A tryptophan, the only one in the target sequence, sat on a strand at a site otherwise rich in arginines and aliphatic side chains. The target was the UPF0235 protein GON01_06030 from *Sphingomonas*, possibly just one domain of it, and the binder was a nanobody. All structures were computed, and every verdict on binding is a prediction from a modeled interface, not a measurement.

Target sequence: MPAEPWSENADGLTLTVRVTPKASRTAIAGIVPLPDGRTALSIRLAAPPVEGAANAELAACLSKTLGIPKSAITLASGQTARVKTLRISGAFEALADQLRTTLER

Starting nanobody: QVQLVESGGGLVQAGGSLRLSCAASGSISSISAMGWYRQAPGKQRELVAAITSGEIIMYADSVKGRFTISRDNAKNTVYLQMNSLKPGDTAVYYCNLFQLRRGSLLEYWGQGTQVTVSS

A model of the two together, with the target as the first chain:
């Protein structure tokens, strides 16, 4: 059984993402396997090449997708990497269901 | 249930090219990604290339610039164009598919197709 890019933590949901910068528009682009055997939520980002802009756009995308404030989204690791780990505060099952619904569209 | 059928493998001289195809059929819902893995004798299966439903592409470093993955969404088919082949590319190549169905992430594998690159 493959692992989803998200898992439950004490405060909500841990999410692994893989970002693709310099896209024409920001969008969730499916689930991608990683070389280390994990999976990641693939997200293309339309962000200018300035420090922090990609991370800000990522937070905005997820805030909009999940219907939560940006303050509920924390970058746990991968500040400058394409593969990032986020912590998202909230009800785990609701957050996970919204991610699944978005991916099933 | 989903079936993955690979084709296009074979024997080729170093420097040559092959094109692999993988067609998905059966109970297909929301394909999230399709891709290719390979396993050489005595080695672990490794990711070669993947393409997501949003057409984001990932390649292993060892094949970048030589292999090209593409997808025909209407046919639920993924292709791997393999150029400038090296003896080290010799492996069984497996098609892989991730889909979301009824809220579950499901993974499917093909039976594999042999690629042999002679020097």
């Amino acid at each position: 059984m493959p692992a989803e890019p998200w898992s439950e933590n004490a405060d909500g949901l841990t999410l692994t993402v893989r970002v693709t910068p310099k896209a024409s528009r920001t969008a969730i682009a499916g689930i991608v396997p990683l070389p280390d055997g994990r999976t990641a939520l693939s997200i293309r980002l339309a962000a200018p090449p300035v420090e922090g802009a990609a991370n800000a756009e990522l937070a905005a995308c997820l805030s909009k997708t999940l219907g939560i404030p940006k303050s509920a989204i924390t970058l746990a690791s991968g500040q400058t990497a394409r593969v990032k780990t986020l912590r998202i505060s909230g009800a785990f099952e609701a957050l996970a269901d919204q991610l699944r619904t978005t991916l099933e569209r | 249930q989903v079936q993955l059928v690979e084709s296009g493998g074979g024997l080729v001289q170093a420097g040559g090219s092959l094109r692999l195809s993988c067609a998905a059929s059966g109970s297909i819902s929301s394909i999230s990604a399709m891709g290719w893995y390979r396993q050489a004798p005595g080695k672990q299966r490794e990711l070669v290339a993947a393409i997501t439903s949003g057409e984001i592409i990932m390649y292993a470093d060892s094949v970048k610039g030589r292999f090209t993955i593409s997808r025909d969404n209407a046919k639920n088919t993924v292709y791997l164009q393999m150029n400038s082949l090296k003896p080290g590319d010799t492996a069984v190549y497996y098609c892989n598919l991730f889909q979301l169905r009824r809220g579950s992430l499901l993974e499917y594998w093909g039976q594999g197709t042999q690629v042999t690159v002679s020097s």

Numbering runs sequentially along each chain, not by an antibody scheme. Replacements were always in the binder, and each step was built on and compared with the current lead, the best design up to that point.

## Step 1: Leu105

The CDR3 replacement p.Leu105Val was predicted to impair binding severely. Leucine had rested against target Pro2, Glu4 and Ile31, whereas the variant could not be placed reliably on the target. Valine is also hydrophobic but is shorter and branches next to the backbone, so it probably could not span this patch.

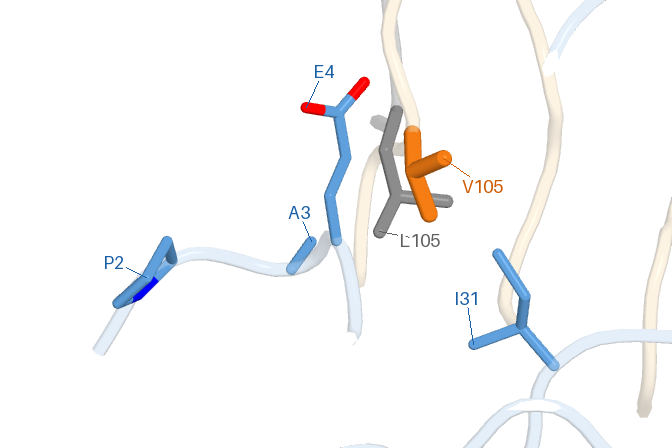
The p.Leu105Val replacement near target Pro2, Glu4 and Ile31, with the old side chain gray, the new one orange and target residues blue. Each close-up shows one of several predicted models, with close polar atoms joined by dashes; the text counts only contacts that most of the models share.

## Step 2: Gly54

With p.Gly54Leu in CDR2, the design ranked far worse. The glycine backbone had hydrogen-bonded to target Arg44 and the backbone of target Ala29. No dependable binding mode emerged with leucine, perhaps because a bulky, greasy group suited this polar spot poorly. The starting design remained the current lead.

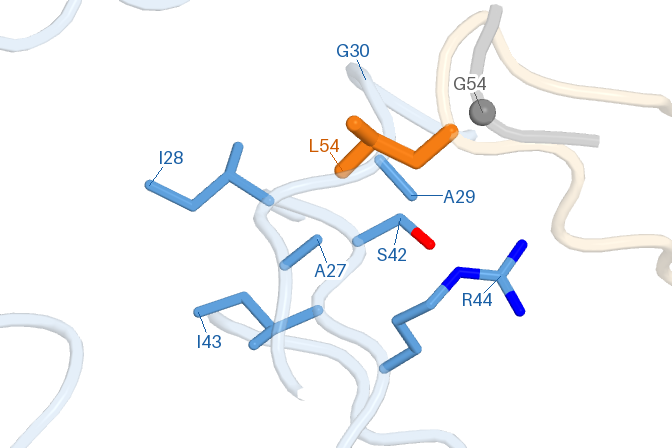
The p.Gly54Leu variant laid onto the earlier pose, near target Ala29, Gly30 and Arg44.

## Step 3: Ser30

In CDR1, p.Ser30Ala was predicted to be helpful, and it was kept. Serine had touched target Glu104 and hydrogen-bonded to its backbone, while alanine made no lasting contact. Elsewhere, binder Ile31, Ala33 and Leu47 gained contacts with target Leu103, Val32 and Leu34, respectively, and binder Ser32 and Thr52 lost hydrogen bonds. The local contacts did not explain the gain, although the binder may have settled into a more hydrophobic fit.

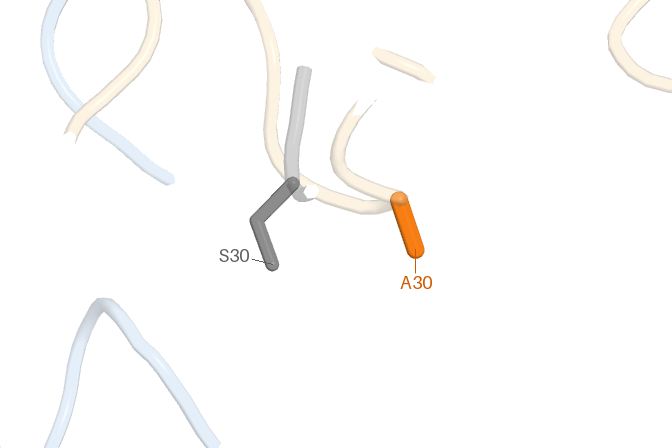
The p.Ser30Ala replacement, with the old binder laid onto the new pose and no target residue close enough to draw.

## Step 4: Ile31

The CDR1 replacement p.Ile31Trp ranked worse and was dropped. Isoleucine had lain against target Gly30 and Leu103. Tryptophan kept Leu103 and hydrogen-bonded to its backbone but left Gly30, and CDR2 lost contacts with target Thr20 and Pro35. The large indole may have nudged the binder out of position.

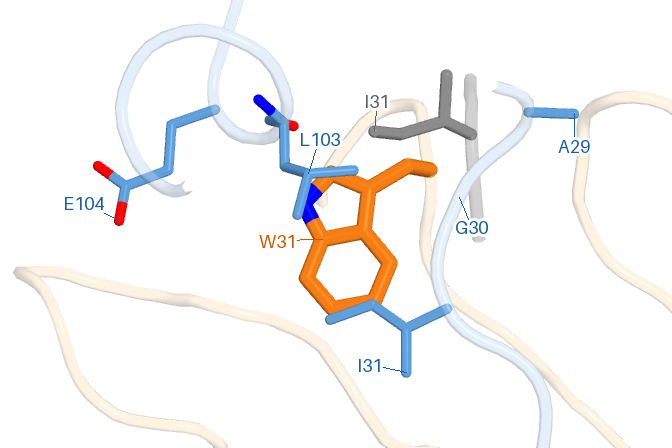
The p.Ile31Trp replacement beside target Gly30, Ile31 and Leu103.

## Step 5: Leu100

Binding was predicted to improve with p.Leu100Tyr in CDR3, and this variant became the current lead. Leucine had contacted target Arg100, Leu103 and Glu104. Tyrosine retained these, extended to target Glu4, Trp6 and Ile31, and hydrogen-bonded to Glu4 and Arg100. A ring with a polar tip seemed well matched to a pocket lined by both hydrophobic and charged residues.

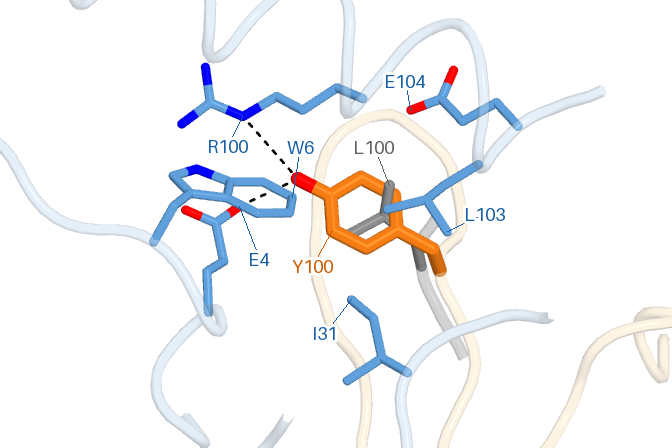
The p.Leu100Tyr replacement among target Glu4, Trp6, Ile31, Arg100, Leu103 and Glu104.

## Step 6: Gly54 and Met58

Together, p.Gly54Glu and p.Met58Glu in CDR2 left the ranking about unchanged and were not adopted at this step. In the current lead, Gly54 had no persistent contact and Met58 touched target Pro35. Glu54 formed salt bridges with target Arg25 and Arg44, while Glu58 paired with target Arg18 and Arg82 and leaned on Val32 and Leu34. The charges were complementary, but the cost of stripping water from them, or the loss of binder Glu55's hydrogen bond to target Thr20, may have canceled the benefit.

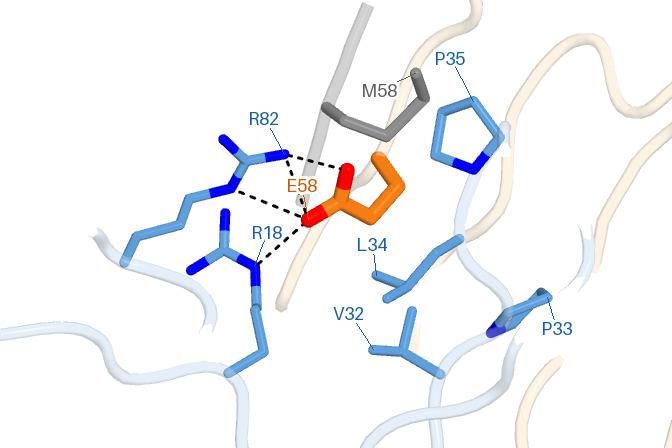
The p.Met58Glu replacement near target Arg18, Val32, Leu34 and Arg82.

## Step 7: Ile31 and Glu55

Combining p.Ile31Met in CDR1 with p.Glu55Tyr in CDR2 was predicted to be harmful, so the current lead stood. Methionine preserved isoleucine's contacts and added target Ala29. Glu55 had hydrogen-bonded to target Thr20 and formed a salt bridge with target Arg44, which tyrosine only grazed. Losing that charge pair was a plausible cause, but neither replacement was tested alone.

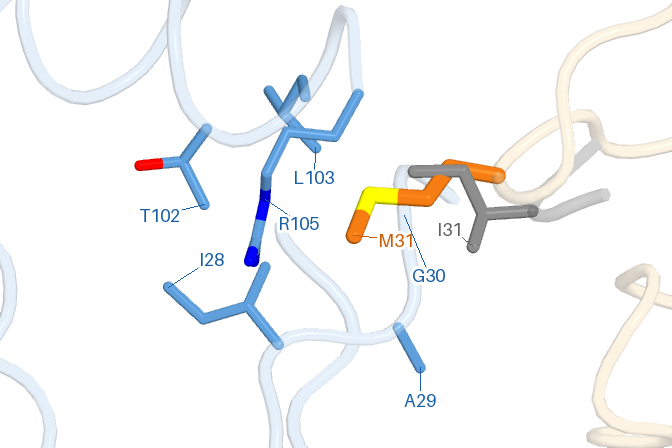
The p.Ile31Met replacement beside target Ala29, Gly30 and Leu103.

## Step 8: CDR2 and CDR3

A design carrying p.Glu55Trp, p.Ile57Phe, p.Leu105Phe and p.Glu107Tyr ranked far worse and was discarded. Binder Glu55 had engaged target Thr20 and Arg44, and binder Ile57 had met target Arg18 and Val32. Leu105 and Glu107 of the binder had both touched target Pro2. The variant had no trustworthy pose, so crowding by the rings and loss of acidic groups remained only possible explanations.

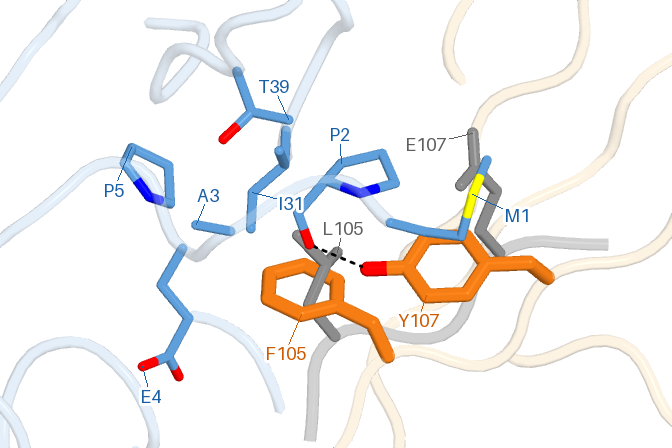
The p.Leu105Phe and p.Glu107Tyr replacements near target Pro2, Glu4 and Ile31.

## Step 9: CDR2 and CDR3

The set p.Gly54Glu, p.Met58Glu, p.Phe98Leu and p.Ser104Thr was predicted to improve binding, and all were carried forward. Glu58 again bridged to target Arg18 and Arg82, while Glu54 only touched target Ala29. Binder Phe98 had contacted target Pro2, Pro33 and Thr39, of which leucine kept just Pro2. Thr104, like the serine before it, merely brushed the target.

Since the glutamates alone had been neutral in step 6, one or both CDR3 replacements apparently tipped the balance, possibly in concert with them. Their sparse contacts did not show how.

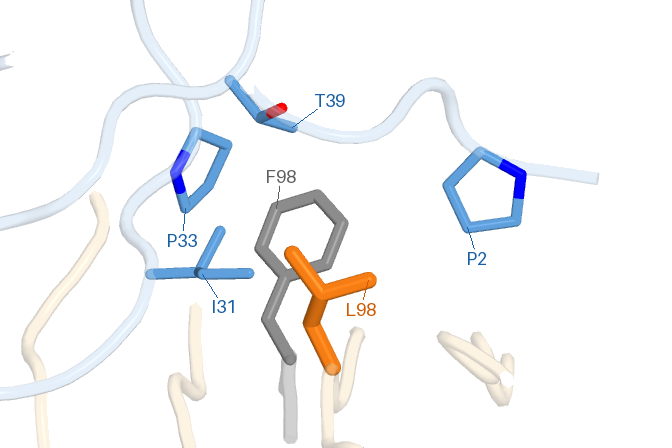
The p.Phe98Leu replacement near target Pro2, Pro33 and Thr39.

## Step 10: All three CDRs

Taken together, p.Ile31Phe, p.Glu54Gly, p.Leu98Ile and p.Leu105Tyr were predicted to be harmless but no improvement, and the current lead was retained. Binder Phe31 added target Ala29, Gly30 and Thr102 to isoleucine's contacts with Leu103 and Arg105. Gly54 regained a backbone hydrogen bond to target Arg44, and Ile98 shifted from target Pro2 to Ile31 and Pro33. Tyr105 covered leucine's patch, reached target Met1 and hydrogen-bonded to target Thr39. A ring could thus fit at binder position 105 in this combination, though broader contact did not bring a better rank.

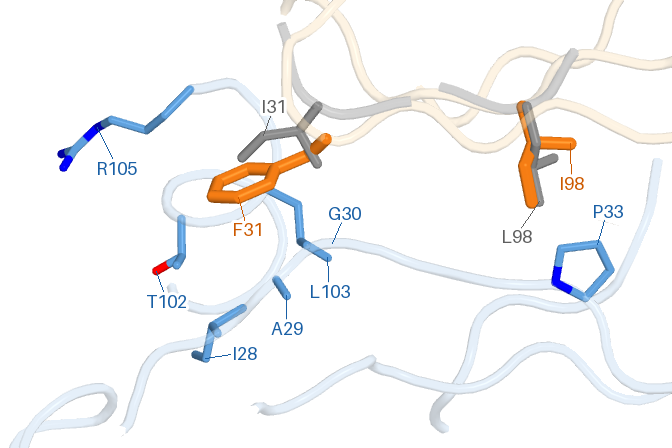
The p.Ile31Phe and p.Leu98Ile replacements near target Gly30, Pro33, Leu103 and Arg105.

## Step 11: CDR2 and CDR3

Predicted binding fell sharply with p.Glu58Tyr, p.Tyr59Phe, p.Arg102Ser and p.Leu105Tyr, none of which was kept. No credible complex was obtained. Binder Tyr59 had only skimmed target Pro35, and binder Arg102 had bonded to target Glu104 through its backbone. Because Tyr105 had been tolerated in step 10, suspicion fell more on the loss of Glu58's salt bridges to target Arg18 and Arg82, though this was not isolated.

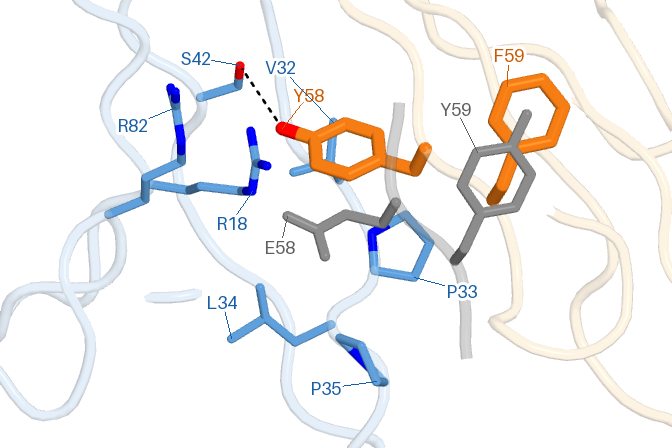
The p.Glu58Tyr and p.Tyr59Phe replacements near target Arg18, Pro35 and Arg82.

## Step 12: Gly103 and Glu107

The CDR3 pair p.Gly103Lys and p.Glu107Asp ranked better and became the current lead. Glycine had offered only a backbone hydrogen bond to target Glu104. Lysine kept it and lay along the target helix at Asp97, Arg100 and Thr101, forming a salt bridge with Asp97 and a hydrogen bond with Thr101. Asp107 touched target Pro2 as glutamate had, and binder Glu54 gained a salt bridge with target Arg44. The lysine's reach and charge looked like the main benefit, but it was never tried alone.

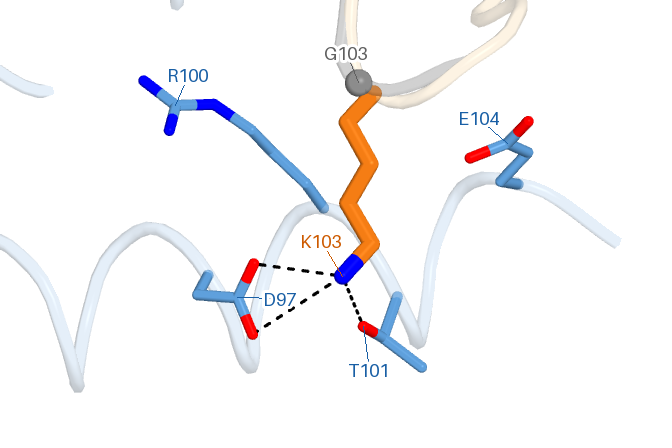
The p.Gly103Lys replacement beside target Asp97, Arg100, Thr101 and Glu104.

## Step 13: CDR3

Introducing p.Tyr100Trp, p.Arg102Pro, p.Lys103Gln and p.Leu105Arg was predicted to be very harmful, and the variant was set aside. Trp100 occupied most of tyrosine's pocket but lacked the hydrogen bond to target Glu4. Proline, having no amide hydrogen, touched target Glu104 without Arg102's backbone hydrogen bond. Neither Gln103 nor Arg105 held on to the target, leaving its Asp97 and its Pro2 patch without these partners. Any of these losses could have contributed.

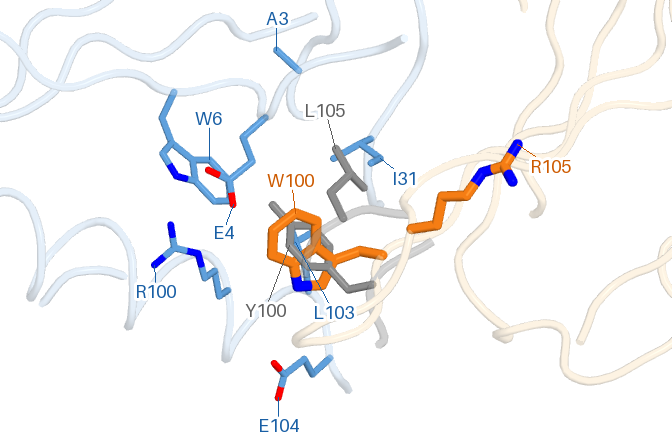
The p.Tyr100Trp and p.Leu105Arg replacements near target Glu4, Trp6, Ile31 and Leu103.

## Step 14: All three CDRs

The combination of p.Ser29Thr, p.Ile56Leu, p.Tyr100Val and p.Leu105Pro ranked far below the current lead, which stayed in place. Binder Thr29 was as peripheral as serine had been, and Leu56 kept target Thr20 and Arg44 but lost Arg18. Val100 no longer reached target Glu4, Trp6 or Glu104. Pro105 gave up leucine's contacts and only glanced off target Met1. The shorter CDR3 side chains probably left this hydrophobic area underfilled, though the blame could not be apportioned.

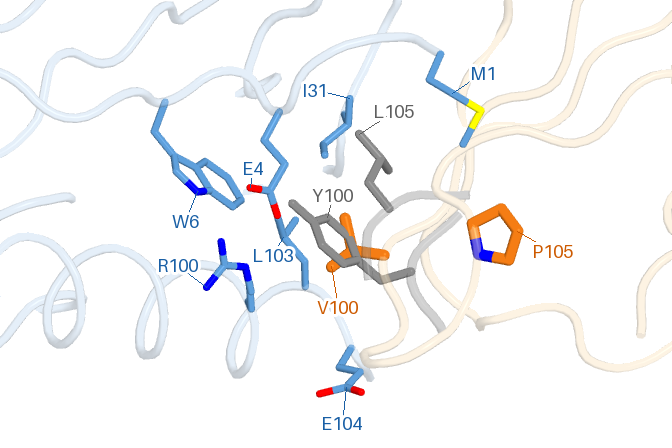
The p.Tyr100Val and p.Leu105Pro replacements near target Met1, Glu4, Trp6 and Ile31.

## Step 15: CDR2 and CDR3

Jointly, p.Glu58Gly, p.Tyr100Arg, p.Arg102Glu and p.Lys103Phe were predicted to impair binding greatly and were rejected. The variant's position on the target was uncertain. It lacked the charges that had paired with target Arg18, Arg82 and Asp97, as well as the ring beside target Trp6. Like charges may also have repelled, since binder Arg100 would lie near target Arg100, and binder Glu102 near target Glu104.

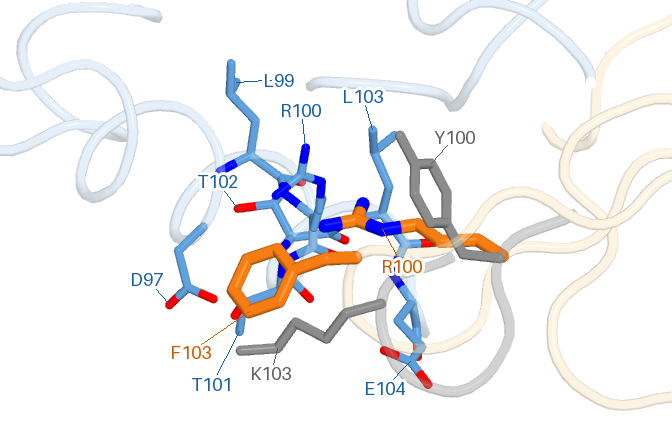
The variant with p.Tyr100Arg and p.Lys103Phe laid onto the earlier pose, near target Asp97, Arg100 and Leu103.

## Step 16: Ala50 and Tyr100

Pairing p.Ala50Leu in CDR2 with p.Tyr100Ala in CDR3 gave a far worse rank, and neither was retained. No convincing pose was found. Binder Ala50 had sat against target Pro33, where leucine may have been too large. Alanine at position 100 could neither fill the pocket by target Trp6 nor hydrogen-bond to target Glu4. The two effects could not be separated.

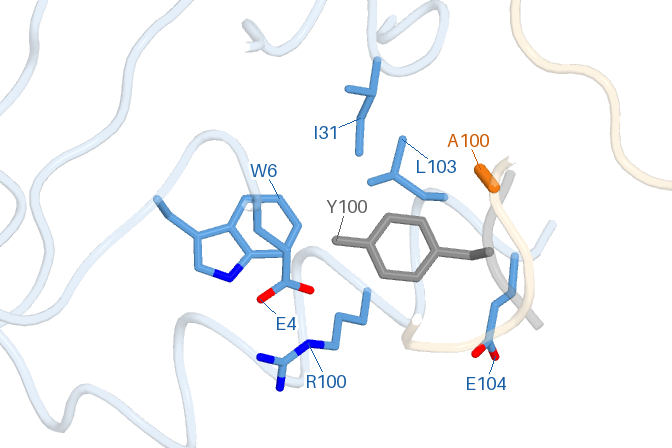
The p.Tyr100Ala replacement near target Glu4, Trp6, Ile31 and Leu103.

## Step 17: Leu105

On its own, p.Leu105Asn in CDR3 was predicted to be strongly harmful and was not kept. Asparagine still touched target Pro2 and hydrogen-bonded to the backbone of target Ala3, but it lost target Glu4 and Ile31. Binder Ile31 also let go of target Leu103 and Arg105. The new hydrogen bond apparently could not make up for leucine's nonpolar reach.

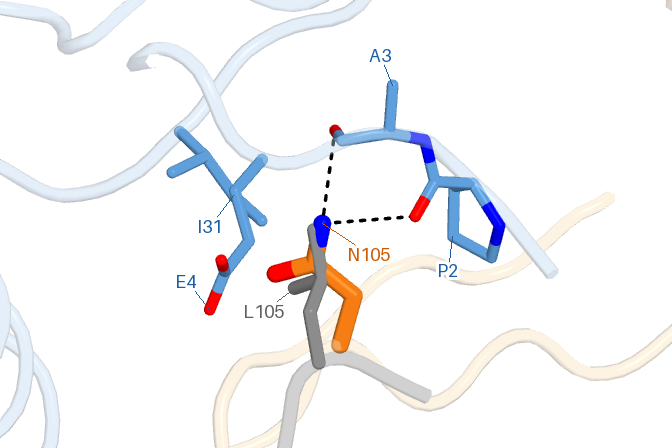
The p.Leu105Asn replacement beside target Pro2, Ala3, Glu4 and Ile31.

## The final design and what the target favored

The best design overall came from step 12 and carried p.Ser30Ala, p.Gly54Glu, p.Met58Glu, p.Phe98Leu, p.Leu100Tyr, p.Gly103Lys, p.Ser104Thr and p.Glu107Asp. It ranked far better than the start, and its interface was predicted with confidence.

Final nanobody: QVQLVESGGGLVQAGGSLRLSCAASGSISAISAMGWYRQAPGKQRELVAAITSEEIIEYADSVKGRFTISRDNAKNTVYLQMNSLKPGDTAVYYCNLLQYRRKTLLDYWGQGTQVTVSS

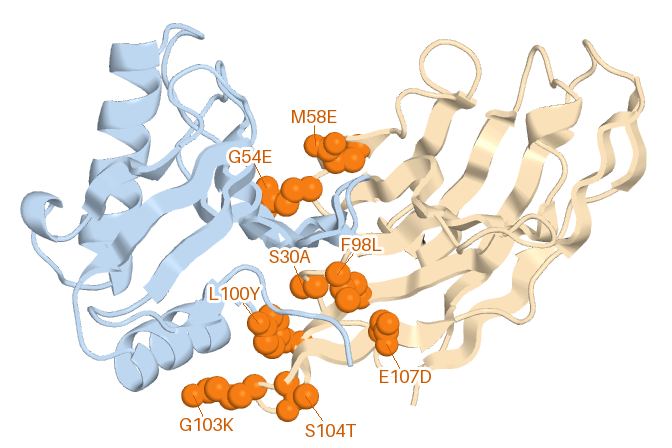
The final complex, with the target pale blue, the binder pale orange and side chains that differ from the start as orange spheres.

The predictions favored a CDR3 that covered the area around target Ile31. Binder position 100 did best with tyrosine, its ring against target Trp6 and Leu103 and its hydroxyl within reach of Glu4. Position 105 needed a sizable, largely nonpolar side chain over target Pro2 and Ile31: leucine served, and tyrosine was tolerated in one combination.

Around that core, the favored design matched charges, with binder Lys103 facing target Asp97, Glu58 facing Arg18 and Arg82, and Glu54 facing Arg44. These arrived in groups, and the glutamates alone brought no predicted gain. Binder Leu47, Ala50 and Thr52 covered the target's hydrophobic stretch from Val32 to Pro35, while binder Ile31 met target Leu103.

The predictions argued most directly against valine or asparagine at binder position 105, leucine at 54 and tryptophan at 31. With less certainty, they also disfavored giving up Tyr100 or Lys103, or replacing the acidic residues at 55 and 58 with aromatic ones.